The target, a YopX protein domain-containing protein from Bacillota: MRMKTGKYYIGDPCYVVEDQNDWIKLLEDTNYFENKNQSYKGQPIYCGGTAYGDGCYESNKGKCYGVDAGLLGIMPVEVIDIPETEAEFLGSIETFDKDFDVEIGKGLFIFGDIIIDTRE
The starting binder, an antibody Fv with a heavy-chain and a light-chain variable domain: VH: QVQLQQPGAELVKPGASVRLSCKASGYFFMKKSIYWVRQRPGQGLQSIGGINVTINKENFNERFKTKATLTVDKSSSIAYLQLNSLTSEDSAVYYCTRKTVIRLGTYYDYWGQGTLVTVSA VL: DIQMTQTTSSLSASLGDRVTISCRASQDISNRLNWYQQKPDGTVKLLIYYASNLYSGVSSRFSGSGSGTDYSLTIKNLEQEDIATYFCQQMRKHPLTFGGGTKLEIK

Predicted structure:
């Protein structure tokens, strides 16, 4: 999947979707993030299940990502429901200066040059 | 306000099964895991395992994986612990609790009042 | 499994005292250590997380310290409501094991 240049939240989407009805609708619309094409508030997103559910998973860059819903994903900062200054402690805020590739499968998460392998 | 409601007691016969309920309210049930903890009479707390409600994935203490089954009813916000092939050694208080993951770690921030299971002939 | 040991199972103290409860892990848990209070009626509450962080709404009379394998909970200016059993729990590695508990009584 190809994402446009911009600023993104990487982390568990449950932390940045505040309204319960929005969260339930997002889960239903994406078939619990099993669908290949995902959107939130009219913008492309891409999230998927971690290998072991909730926990803390480290990226190739040494960042530990806390996960409550058993999910990791990437969302444009424009659509997250909390300030970036809070989101950066729940996941990471990343700027991509060029279009980049995203891949999620079998507990492996690739967001451009950021790799989170939740199988380890 | 966050609450986890459990029935106060269950009386069961040896060899039977029992299903313990934990009704959650005051937070988004679909965002946090539910964990179960056993306390035998006069003893400490022992982790049983938990279930990630969002993806319906269990994480068991290996000691309990054949004794126990964890399920959820998402529409009713109820987590269940089923205990099988009960013996007197299964007589205990069983707590449900909510697991929260934060940057610095994890913790059980809300607890049910516990269900006393008594296994007697 | 990581074994958590609270060598003192029971402790008597007077109102206004300072008490310290110890907890030892069988291996390094890198401050992934929580403290819980269980009241006589069975009610359980989180007090301290990540070895030394006070949970929201918990009295500042409670504090946690330690690192590596050795941790402690300190209660100062002991009050009647502090009668409880105190459990440590490691969060480093599944299963998330508890110490055996330390029962605090007032003389």
């Amino acid at each position: 999947m190809r994402m446009k240049t911009g600023k993104y939240y990487i982390g568990d989407p449950c932390y940045v979707v505040e309204d319960q009805n929005d969260w339930i609708k997002l889960l239903e619309d994406t078939n619990y993030f099993e669908n290949k094409n995902q959107s939130y508030k009219g913008q492309p997103i891409y999230c998927g299940g971690t290998a072991y559910g909730d926990g803390c998973y480290e990226s190739n860059k040494g960042k530990c990502y806390g996960v409550d819903a058993g999910l990791l994903g990437i969302m444009p900062v424009e659509v997250i429901d909390i300030p970036e200054t809070e989101a950066e402690f729940l996941g990471s805020i990343e700027t991509f200066d060029k279009d980049f590739d995203v891949e999620i499968g079998k507990g492996l998460f690739i967001f451009g040059d950021i790799i989170i392998d939740t199988r380890e | 306000q966050v609450q986890l409601q459990q029935p106060g007691a269950e009386l069961v016969k040896p060899g039977a099964s029992v299903r313990l309920s934990c009704k959650a309210s005051g937070y988004f049930f679909m965002k946090k895991s539910i964990y179960w903890v056993r306390q035998r009479p006069g003893q400490g707390l022992q982790s049983i395992g938990g279930i990630n409600v969002t993806i319906n994935k269990e994480n068991f203490n290996e000691r309990f994986k054949t004794k126990a089954t964890l399920t959820v009813d998402k529409s009713s916000s109820i987590a269940y612990l089923q205990l099988n092939s009960l013996t007197s050694e299964d007589s205990a208080v069983y707590y449900c609790t909510r697991k929260t993951v934060i940057r610095l770690g994890t913790y059980y921030d809300y607890w049910g009042q516990g269900t006393l299971v008594t296994v007697s002939a | 499994d990581i074994q958590m040991t609270q060598t003192t199972s029971s402790l008597s103290a007077s109102l206004g005292d300072r008490v310290t409860i110890s907890c030892r892990a069988s291996q390094d848990i890198s401050n992934r250590l929580n403290w819980y209070q269980q009241k006589p009626d069975g009610t359980v509450k989180l007090l301290i997380y990540y070895a030394s962080n006070l949970y929201s709404g918990v009295s500042s009379r409670f504090s946690g310290s330690g690192s590596g394998t050795d941790y402690s909970l300190t209660i100062k200016n002991l009050e009647q409501e502090d009668i409880a059993t105190y459990f440590c729990q490691q969060m480093r590695k599944h299963p998330l094991t508890f110490g055996g508990g330390t029962k605090l009584e007032i003389k």

No one measured binding for anything described here; the structures and the effects of every substitution were computed. Residues were numbered sequentially along each chain.

The modeled site on the target mixed three kinds of surface. One was greasy and partly aromatic: Trp23, Ile24, Leu27, Tyr32, Leu71 and Phe89. Another was acidic, with Asp54 and Asp68 prominent. The third was exposed backbone, around Cys14 to Val17 and along the loops at Ala51 and Asp68 to Gly70. The listed contacts all came from the heavy chain. In its first CDR, Lys31 reached target backbone, Lys32 paired with Asp68, and Ser33 hydrogen-bonded to Asp54. The second CDR lay over Tyr52, Ala69 and Leu71. In the third, Lys99 paired with Asp54, while Val101 sat among Gly55, Gly66 and Val67.

The first design carried three substitutions in the first heavy-chain CDR: p.Phe28Asn, p.Lys31Glu and p.Ser33Glu. In the parent sequence, Phe28 packed on the target's Asp19 and Gln20, Lys31 hydrogen-bonded to the backbone of Cys14 and Val17 while packing on Cys14 and Trp23, and Ser33 hydrogen-bonded to Asp54. If I had to sum up the trio in a word, it'd be worse, and by a large predicted margin. None of the new side chains could be placed reliably. Exchanging a positive charge for a negative one, and adding another acid near Asp54, probably hurt, but the three effects could not be separated. The parent sequence stayed as it was.

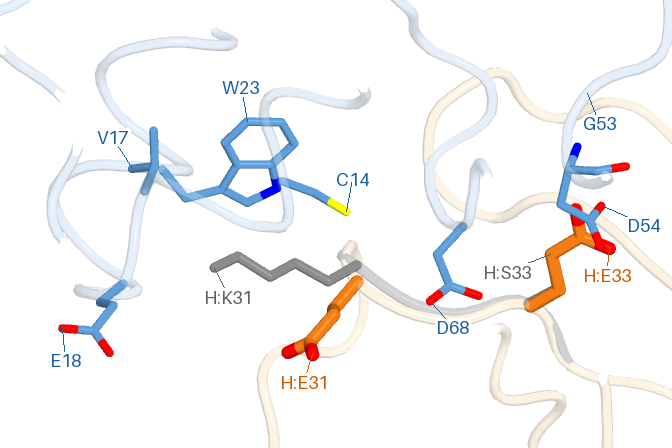
Heavy-chain p.Lys31Glu and p.Ser33Glu laid onto the earlier design's pose, with the old side chains in gray, the new ones in orange and target residues, including Cys14, Val17, Trp23 and Asp54, in blue. These views use one predicted model apiece and draw its polar contacts as dashes; some don't hold up in repeat predictions, and the text doesn't count them.

The next design changed heavy-chain position 28 alone, with p.Phe28Pro. The phenylalanine there lay against the target's Asp19 and Gln20. Placed in the parent sequence, p.Phe28Pro was predicted to shift binding unfavorably. The model gave no dependable position for the proline. A likely reason is that its small side chain offered less nonpolar surface than phenylalanine. It was not kept.

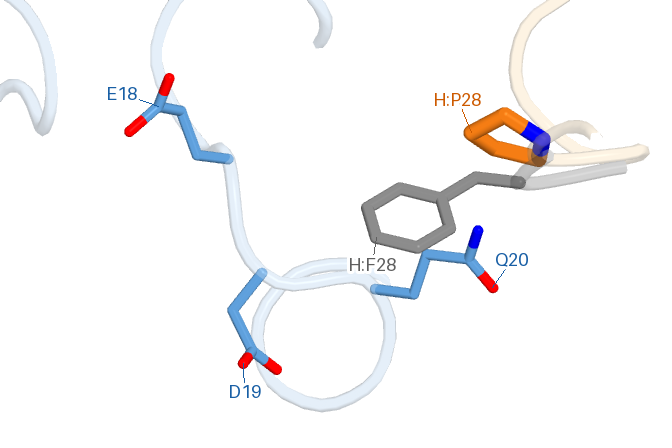
Heavy-chain p.Phe28Pro beside target residues Glu18, Asp19 and Gln20.

Then came p.Lys57Gly, in the second heavy-chain CDR. Lys57 had hydrogen-bonded through its side chain to the backbone of the target's Ala51 and had packed on Tyr52. Honestly, the p.Lys57Gly mutant looked like a step backward in the predictions. Glycine has no side chain with which to cover Tyr52 or reach Ala51, which probably accounts for the loss, although its own placement was uncertain. The lysine remained.

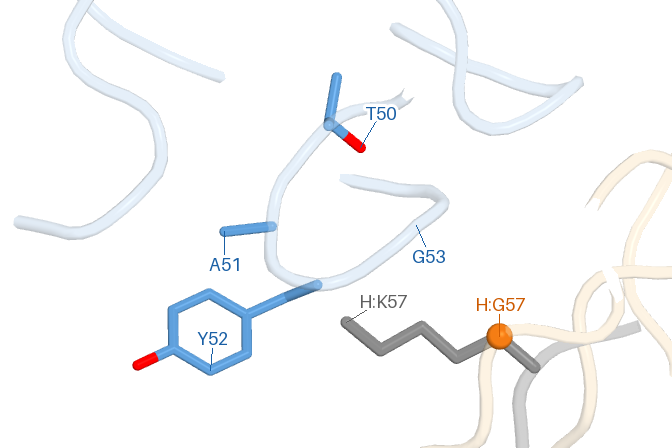
Heavy-chain p.Lys57Gly beside target residues Thr50, Ala51, Tyr52 and Gly53.

Position 28 returned with p.Phe28Ile, again replacing the phenylalanine that packed on the target's Asp19 and Gln20. What was modeled in this case was a swap of one nonpolar side chain for another, and it appeared to enhance binding to the target. Ile28 kept the packing on Gln20 but not on Asp19, and heavy-chain Thr54 lost its packing on Leu71. The contact list therefore shrank and did not explain the gain; a more compact greasy side chain may simply have suited this spot. Ile28 was carried forward into the parent sequence.

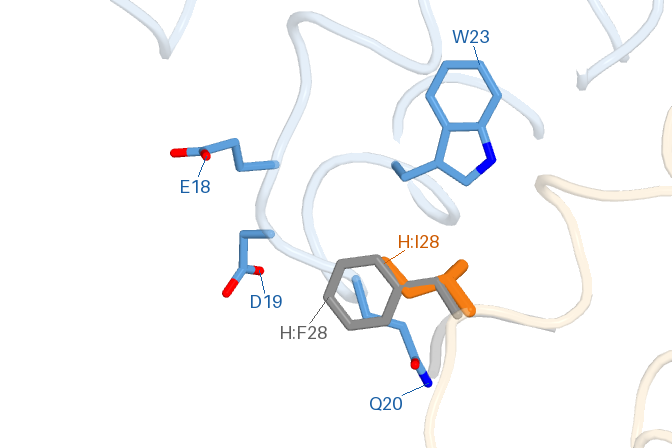
Heavy-chain p.Phe28Ile beside target residues Glu18, Asp19, Gln20 and Trp23.

In the third heavy-chain CDR, the next substitution was p.Lys99Arg. Lys99 packed on the target's Asp54 and formed a salt bridge with it. Probably, p.Lys99Arg left the binder holding the target just as tightly, by prediction. Arg99 made the same packing contact and the same salt bridge, consistent with the positive charge being the useful feature. Lysine was retained.

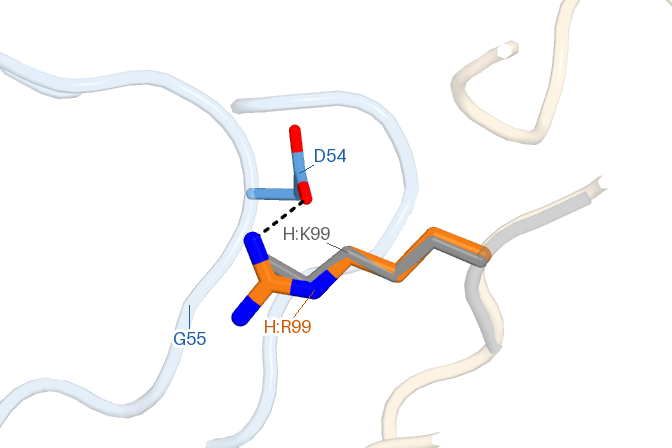
Heavy-chain p.Lys99Arg beside target residues Asp54 and Gly55.

A few residues further along the same CDR, p.Arg103Gln was tested. Arg103 packed on the target's Phe89, and in the starting model its positive charge lay close to that of the target's Lys63. If I had to sum up p.Arg103Gln in a word, it'd be better, as predicted. Gln103 made only slight contact with Cys56, Lys63 and Phe89, so the gain did not come from added packing. Relief of the like-charge clash with Lys63 is a reasonable inference. Gln103 joined the parent sequence.

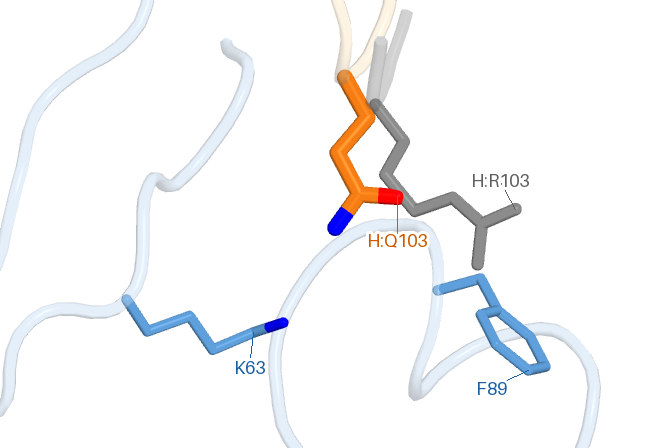
Heavy-chain p.Arg103Gln beside target residues Lys63 and Phe89.

The following design made p.Ile28Asn, at the position where isoleucine now packed on the target's Gln20. Placed in the parent sequence, p.Ile28Asn was predicted to shift binding unfavorably, and strongly so. Asn28 had no well-defined pose. Its polar side chain probably could not replace the nonpolar surface of isoleucine. Ile28 stayed.

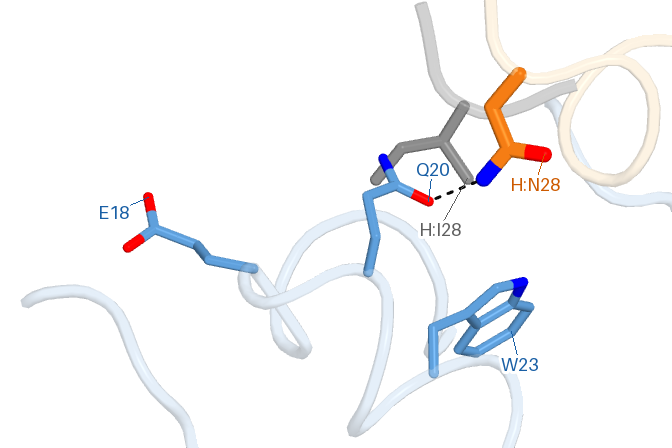
Heavy-chain p.Ile28Asn beside target residues Glu18, Gln20 and Trp23.

Three heavy-chain substitutions arrived together next: p.Met30Leu, p.Lys57Ile and p.Leu104Arg, one in each CDR. Met30 made a backbone hydrogen bond to the target's Trp23 and packed on Ile24, Leu27 and Tyr32. Lys57 bonded to the backbone of Ala51 and packed on Tyr52, while Leu104 had no lasting target contact. Honestly, the triple mutant looked like an improvement in the predictions. Leu30 kept the backbone bond and the Leu27 packing, Ile57 kept Tyr52 but gave up the bond to Ala51, and Arg104 still touched nothing steadily. Ile55 also lost its packing on Leu71. Fewer contacts and a better prediction left the cause open, and no single substitution could be credited. All three were carried forward.

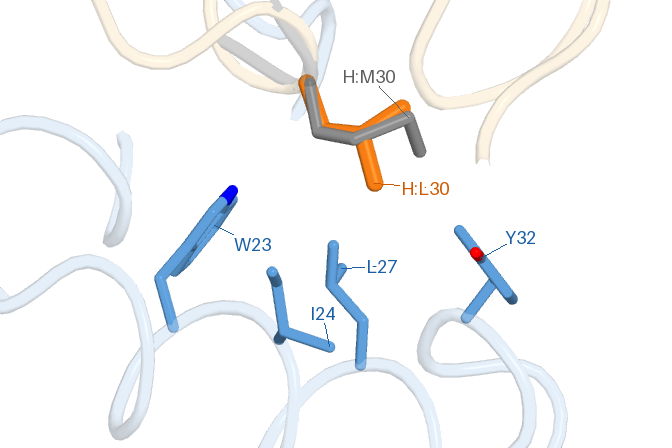
Heavy-chain p.Met30Leu beside target residues Trp23, Ile24, Leu27 and Tyr32.

In the second heavy-chain CDR, p.Thr54Val replaced a threonine that packed on the target's Leu27 and Ala69. What was modeled in this case was the loss of a hydroxyl at nearly constant size, and it appeared to leave binding to the target unaffected. Val54 kept Ala69 and exchanged Leu27 for Tyr32. One nonpolar contact probably made up for the other. Thr54 remained.

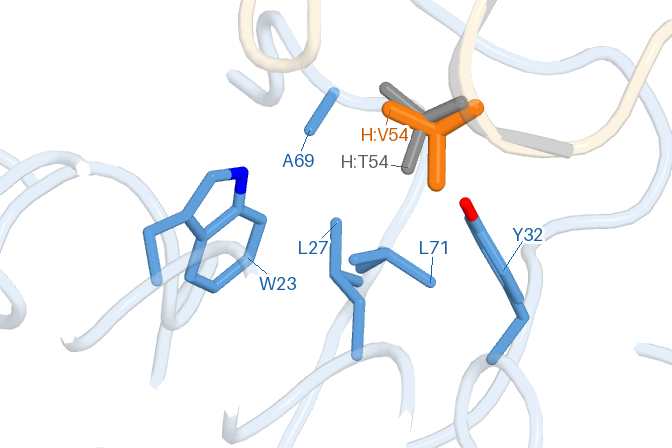
Heavy-chain p.Thr54Val beside target residues Trp23, Leu27, Tyr32, Ala69 and Leu71.

Position 28 was then given an aromatic residue with a hydroxyl, p.Ile28Tyr, in place of the isoleucine resting on the target's Gln20. Probably, p.Ile28Tyr left the binder holding the target much less tightly, according to the predictions. Yet Tyr28 packed on both Asp19 and Gln20, and its side chain hydrogen-bonded to the backbone of Glu18 and Gln20. The contacts did not explain this result; perhaps the larger, more polar side chain carried a cost that they did not show. Ile28 was kept.

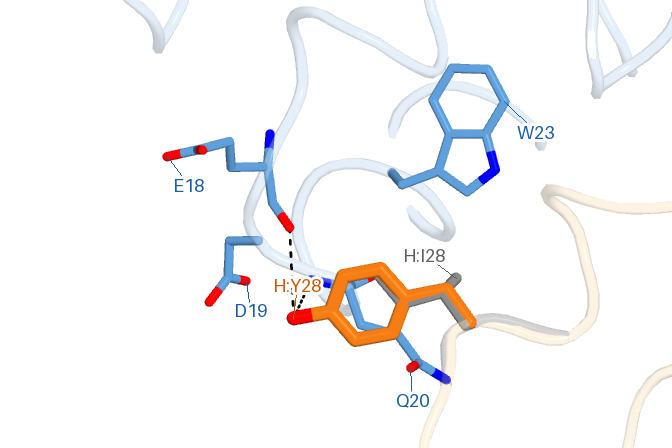
Heavy-chain p.Ile28Tyr beside target residues Glu18, Asp19, Gln20 and Trp23.

Next, p.Ser33Gly removed the first-CDR side chain that hydrogen-bonded to the target's Asp54. If I had to sum up p.Ser33Gly in a word, it'd be worse, again by prediction. Gly33 made only faint contact with Asp68. Heavy-chain Tyr35 picked up a hydrogen bond to Asp54, but Asn52 lost its bond to the backbone of Asp68. Losing the serine hydroxyl was the probable cause, and the new tyrosine bond evidently did not compensate. Ser33 stayed.

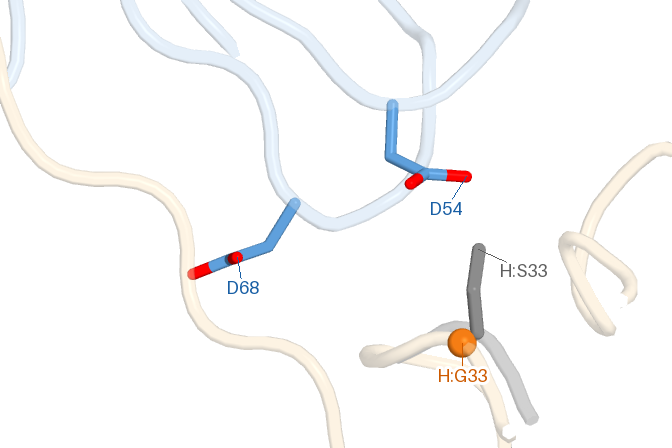
Heavy-chain p.Ser33Gly beside target residues Asp54 and Asp68.

Another triple followed in the heavy chain: p.Tyr27Asn, p.Lys99Gln and p.Thr100Arg. Tyr27 grazed the target's Gln20, Lys99 held its salt bridge to Asp54, and Thr100 touched Asp68 only lightly. Placed together in the parent sequence, they were predicted to shift binding unfavorably, and by a wide margin. None of the three new residues settled into a reliable pose. Glutamine carries no charge to pair with Asp54, which may have contributed, but the design did not isolate any one change. The parent sequence was unchanged.

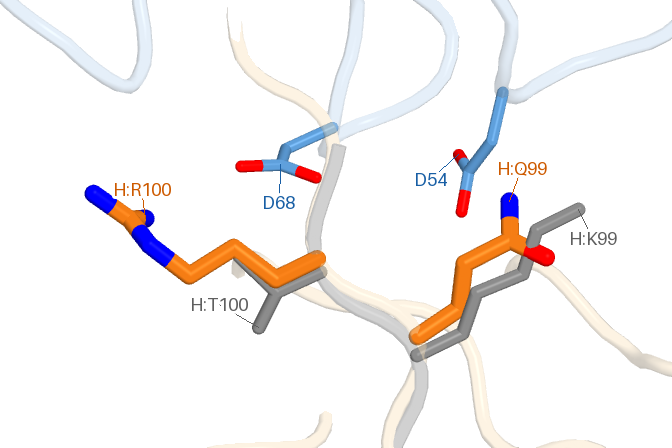
Heavy-chain p.Lys99Gln and p.Thr100Arg beside target residues Asp54 and Asp68.

The third heavy-chain CDR was examined again with p.Val101Ile. Val101 made a backbone hydrogen bond to the target's Asp68 and packed on Asp54, Gly55, Gly66, Val67 and Asp68. Honestly, the p.Val101Ile mutant looked like a wash in the predictions. Ile101 kept the backbone bond and the packing on Gly55, Gly66 and Asp68, while heavy-chain Ser33 and Tyr35 gained contacts with Asp54. The two side chains are similar in character, so a small effect was plausible. Valine was retained.

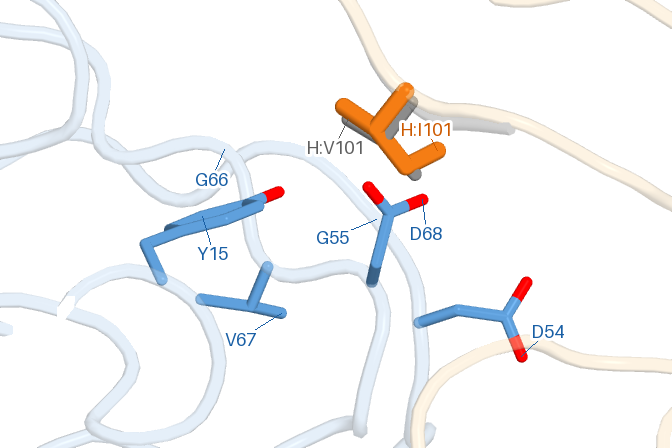
Heavy-chain p.Val101Ile beside target residues Tyr15, Asp54, Gly55, Gly66, Val67 and Asp68.

A pair of heavy-chain substitutions came next: p.Asn52Thr in the second CDR and p.Gly105Ala in the third. Asn52 hydrogen-bonded through its side chain to the backbone of the target's Asp68 and Ala69; Gly105 had no steady contact. What was modeled in this case was the pair, and it appeared to enhance binding to the target. Thr52 hydrogen-bonded to both the side chain and the backbone of Asp54 and packed on Gly53 and Ala69. Ile55 regained Leu71, and Ile102 and Gln103 now packed on Phe89, while Val101 lost its packing on Asp54 and Asp68. The new polar and nonpolar contacts may have helped, but credit could not be divided between the two. Both were carried forward.

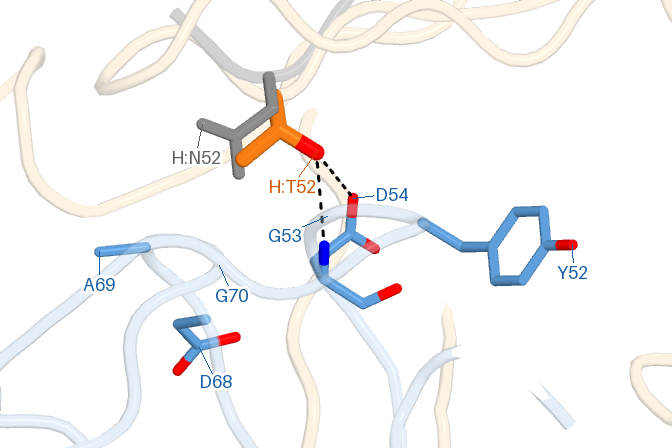
Heavy-chain p.Asn52Thr beside target residues Tyr52, Gly53, Asp54, Asp68, Ala69 and Gly70.

The next design placed p.Thr100Asn in the third heavy-chain CDR, where Thr100 only brushed the target's Asp68. Probably, p.Thr100Asn left the binder holding the target just as tightly, by prediction. Asn100 touched Asp68 equally lightly, although Val101 regained its packing there. One small polar residue had replaced another at the edge of the contact, so little change was reasonable. Thr100 stayed.

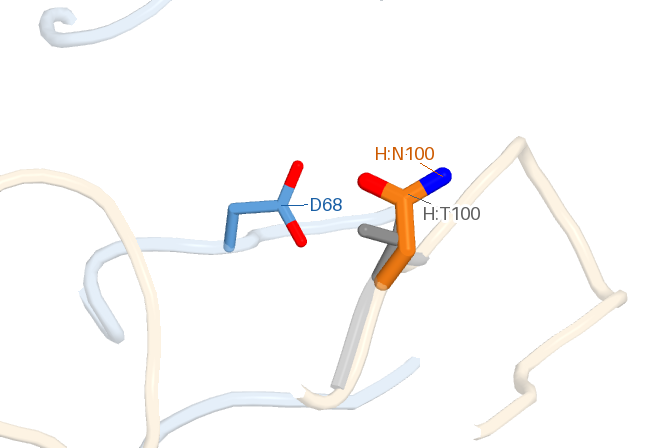
Heavy-chain p.Thr100Asn beside target residue Asp68.

Last came p.Lys31Leu, in the first heavy-chain CDR. Lys31 hydrogen-bonded through its side chain to the backbone of the target's Cys14 and Val17, packed on Cys14 and Trp23, and shared a backbone-to-backbone hydrogen bond with Ala69. If I had to sum up p.Lys31Leu in a word, it'd be worse, with a large predicted loss. Leu31 still packed on Cys14 and Trp23 but made none of those hydrogen bonds. Nearby, Leu30 lost its contacts with Trp23 and Leu27, and Lys74 lost Tyr32. Leucine's inability to hydrogen-bond through its side chain was the likely root. Lys31 was kept.

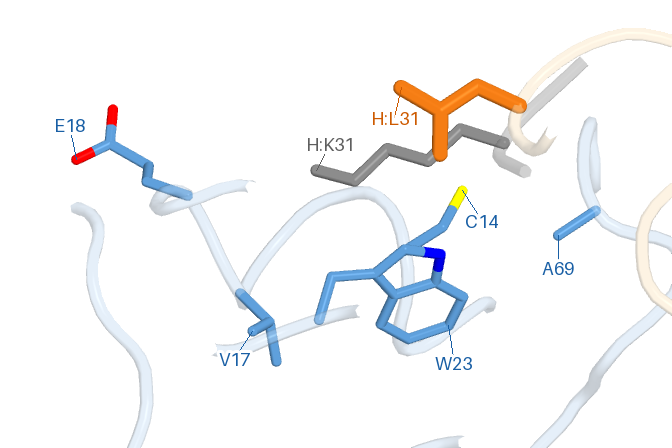
Heavy-chain p.Lys31Leu beside target residues Cys14, Val17, Glu18, Trp23 and Ala69.

The best design was therefore the parent sequence as it stood after p.Asn52Thr and p.Gly105Ala, predicted to bind far better than the starting binder. It also carried p.Phe28Ile, p.Met30Leu, p.Lys57Ile, p.Arg103Gln and p.Leu104Arg, all in the heavy chain: VH: QVQLQQPGAELVKPGASVRLSCKASGYIFLKKSIYWVRQRPGQGLQSIGGITVTINIENFNERFKTKATLTVDKSSSIAYLQLNSLTSEDSAVYYCTRKTVIQRATYYDYWGQGTLVTVSA VL: DIQMTQTTSSLSASLGDRVTISCRASQDISNRLNWYQQKPDGTVKLLIYYASNLYSGVSSRFSGSGSGTDYSLTIKNLEQEDIATYFCQQMRKHPLTFGGGTKLEIK

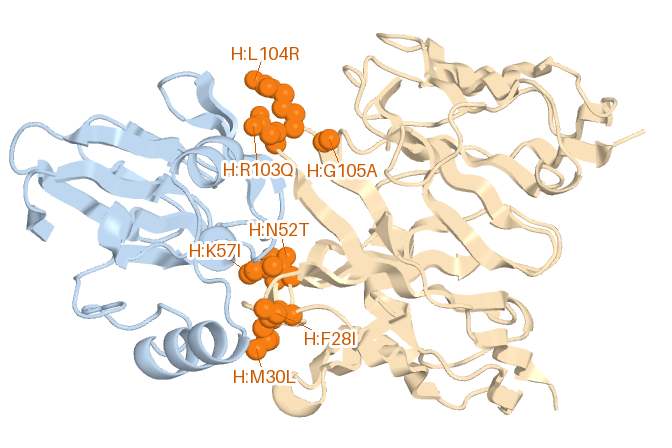
The whole final complex, with the target in pale blue, the binder in pale orange and the side chains that differ from the start as orange spheres.

What, then, did this target want from a binder? The predictions favored a heavy-chain first CDR with a compact, nonpolar residue at 28: isoleucine ranked above phenylalanine, while proline, asparagine and tyrosine all fell short. They favored lysine at 31, where packing without the side chain's hydrogen bonds was not enough, and serine at 33, facing Asp54. At 99, a positive charge suited Asp54, and lysine and arginine served equally well; the case against glutamine was weaker because it was tested only in company.

At 57, a side chain able to cover Tyr52 seemed useful, since glycine did worse and isoleucine appeared in an improved design, though alongside other changes. Threonine at 52 and leucine at 30 were promising with the same reservation. Positions 54, 100 and 101 tolerated close relatives of their residues. Near Lys63, the predictions favored neutral glutamine over arginine at 103. The main things to avoid were polar or bulky replacements at 28, loss of the lysine at 31, and loss of the serine hydroxyl at 33. A longer contact list was no guarantee of a better prediction, as tyrosine at 28 showed.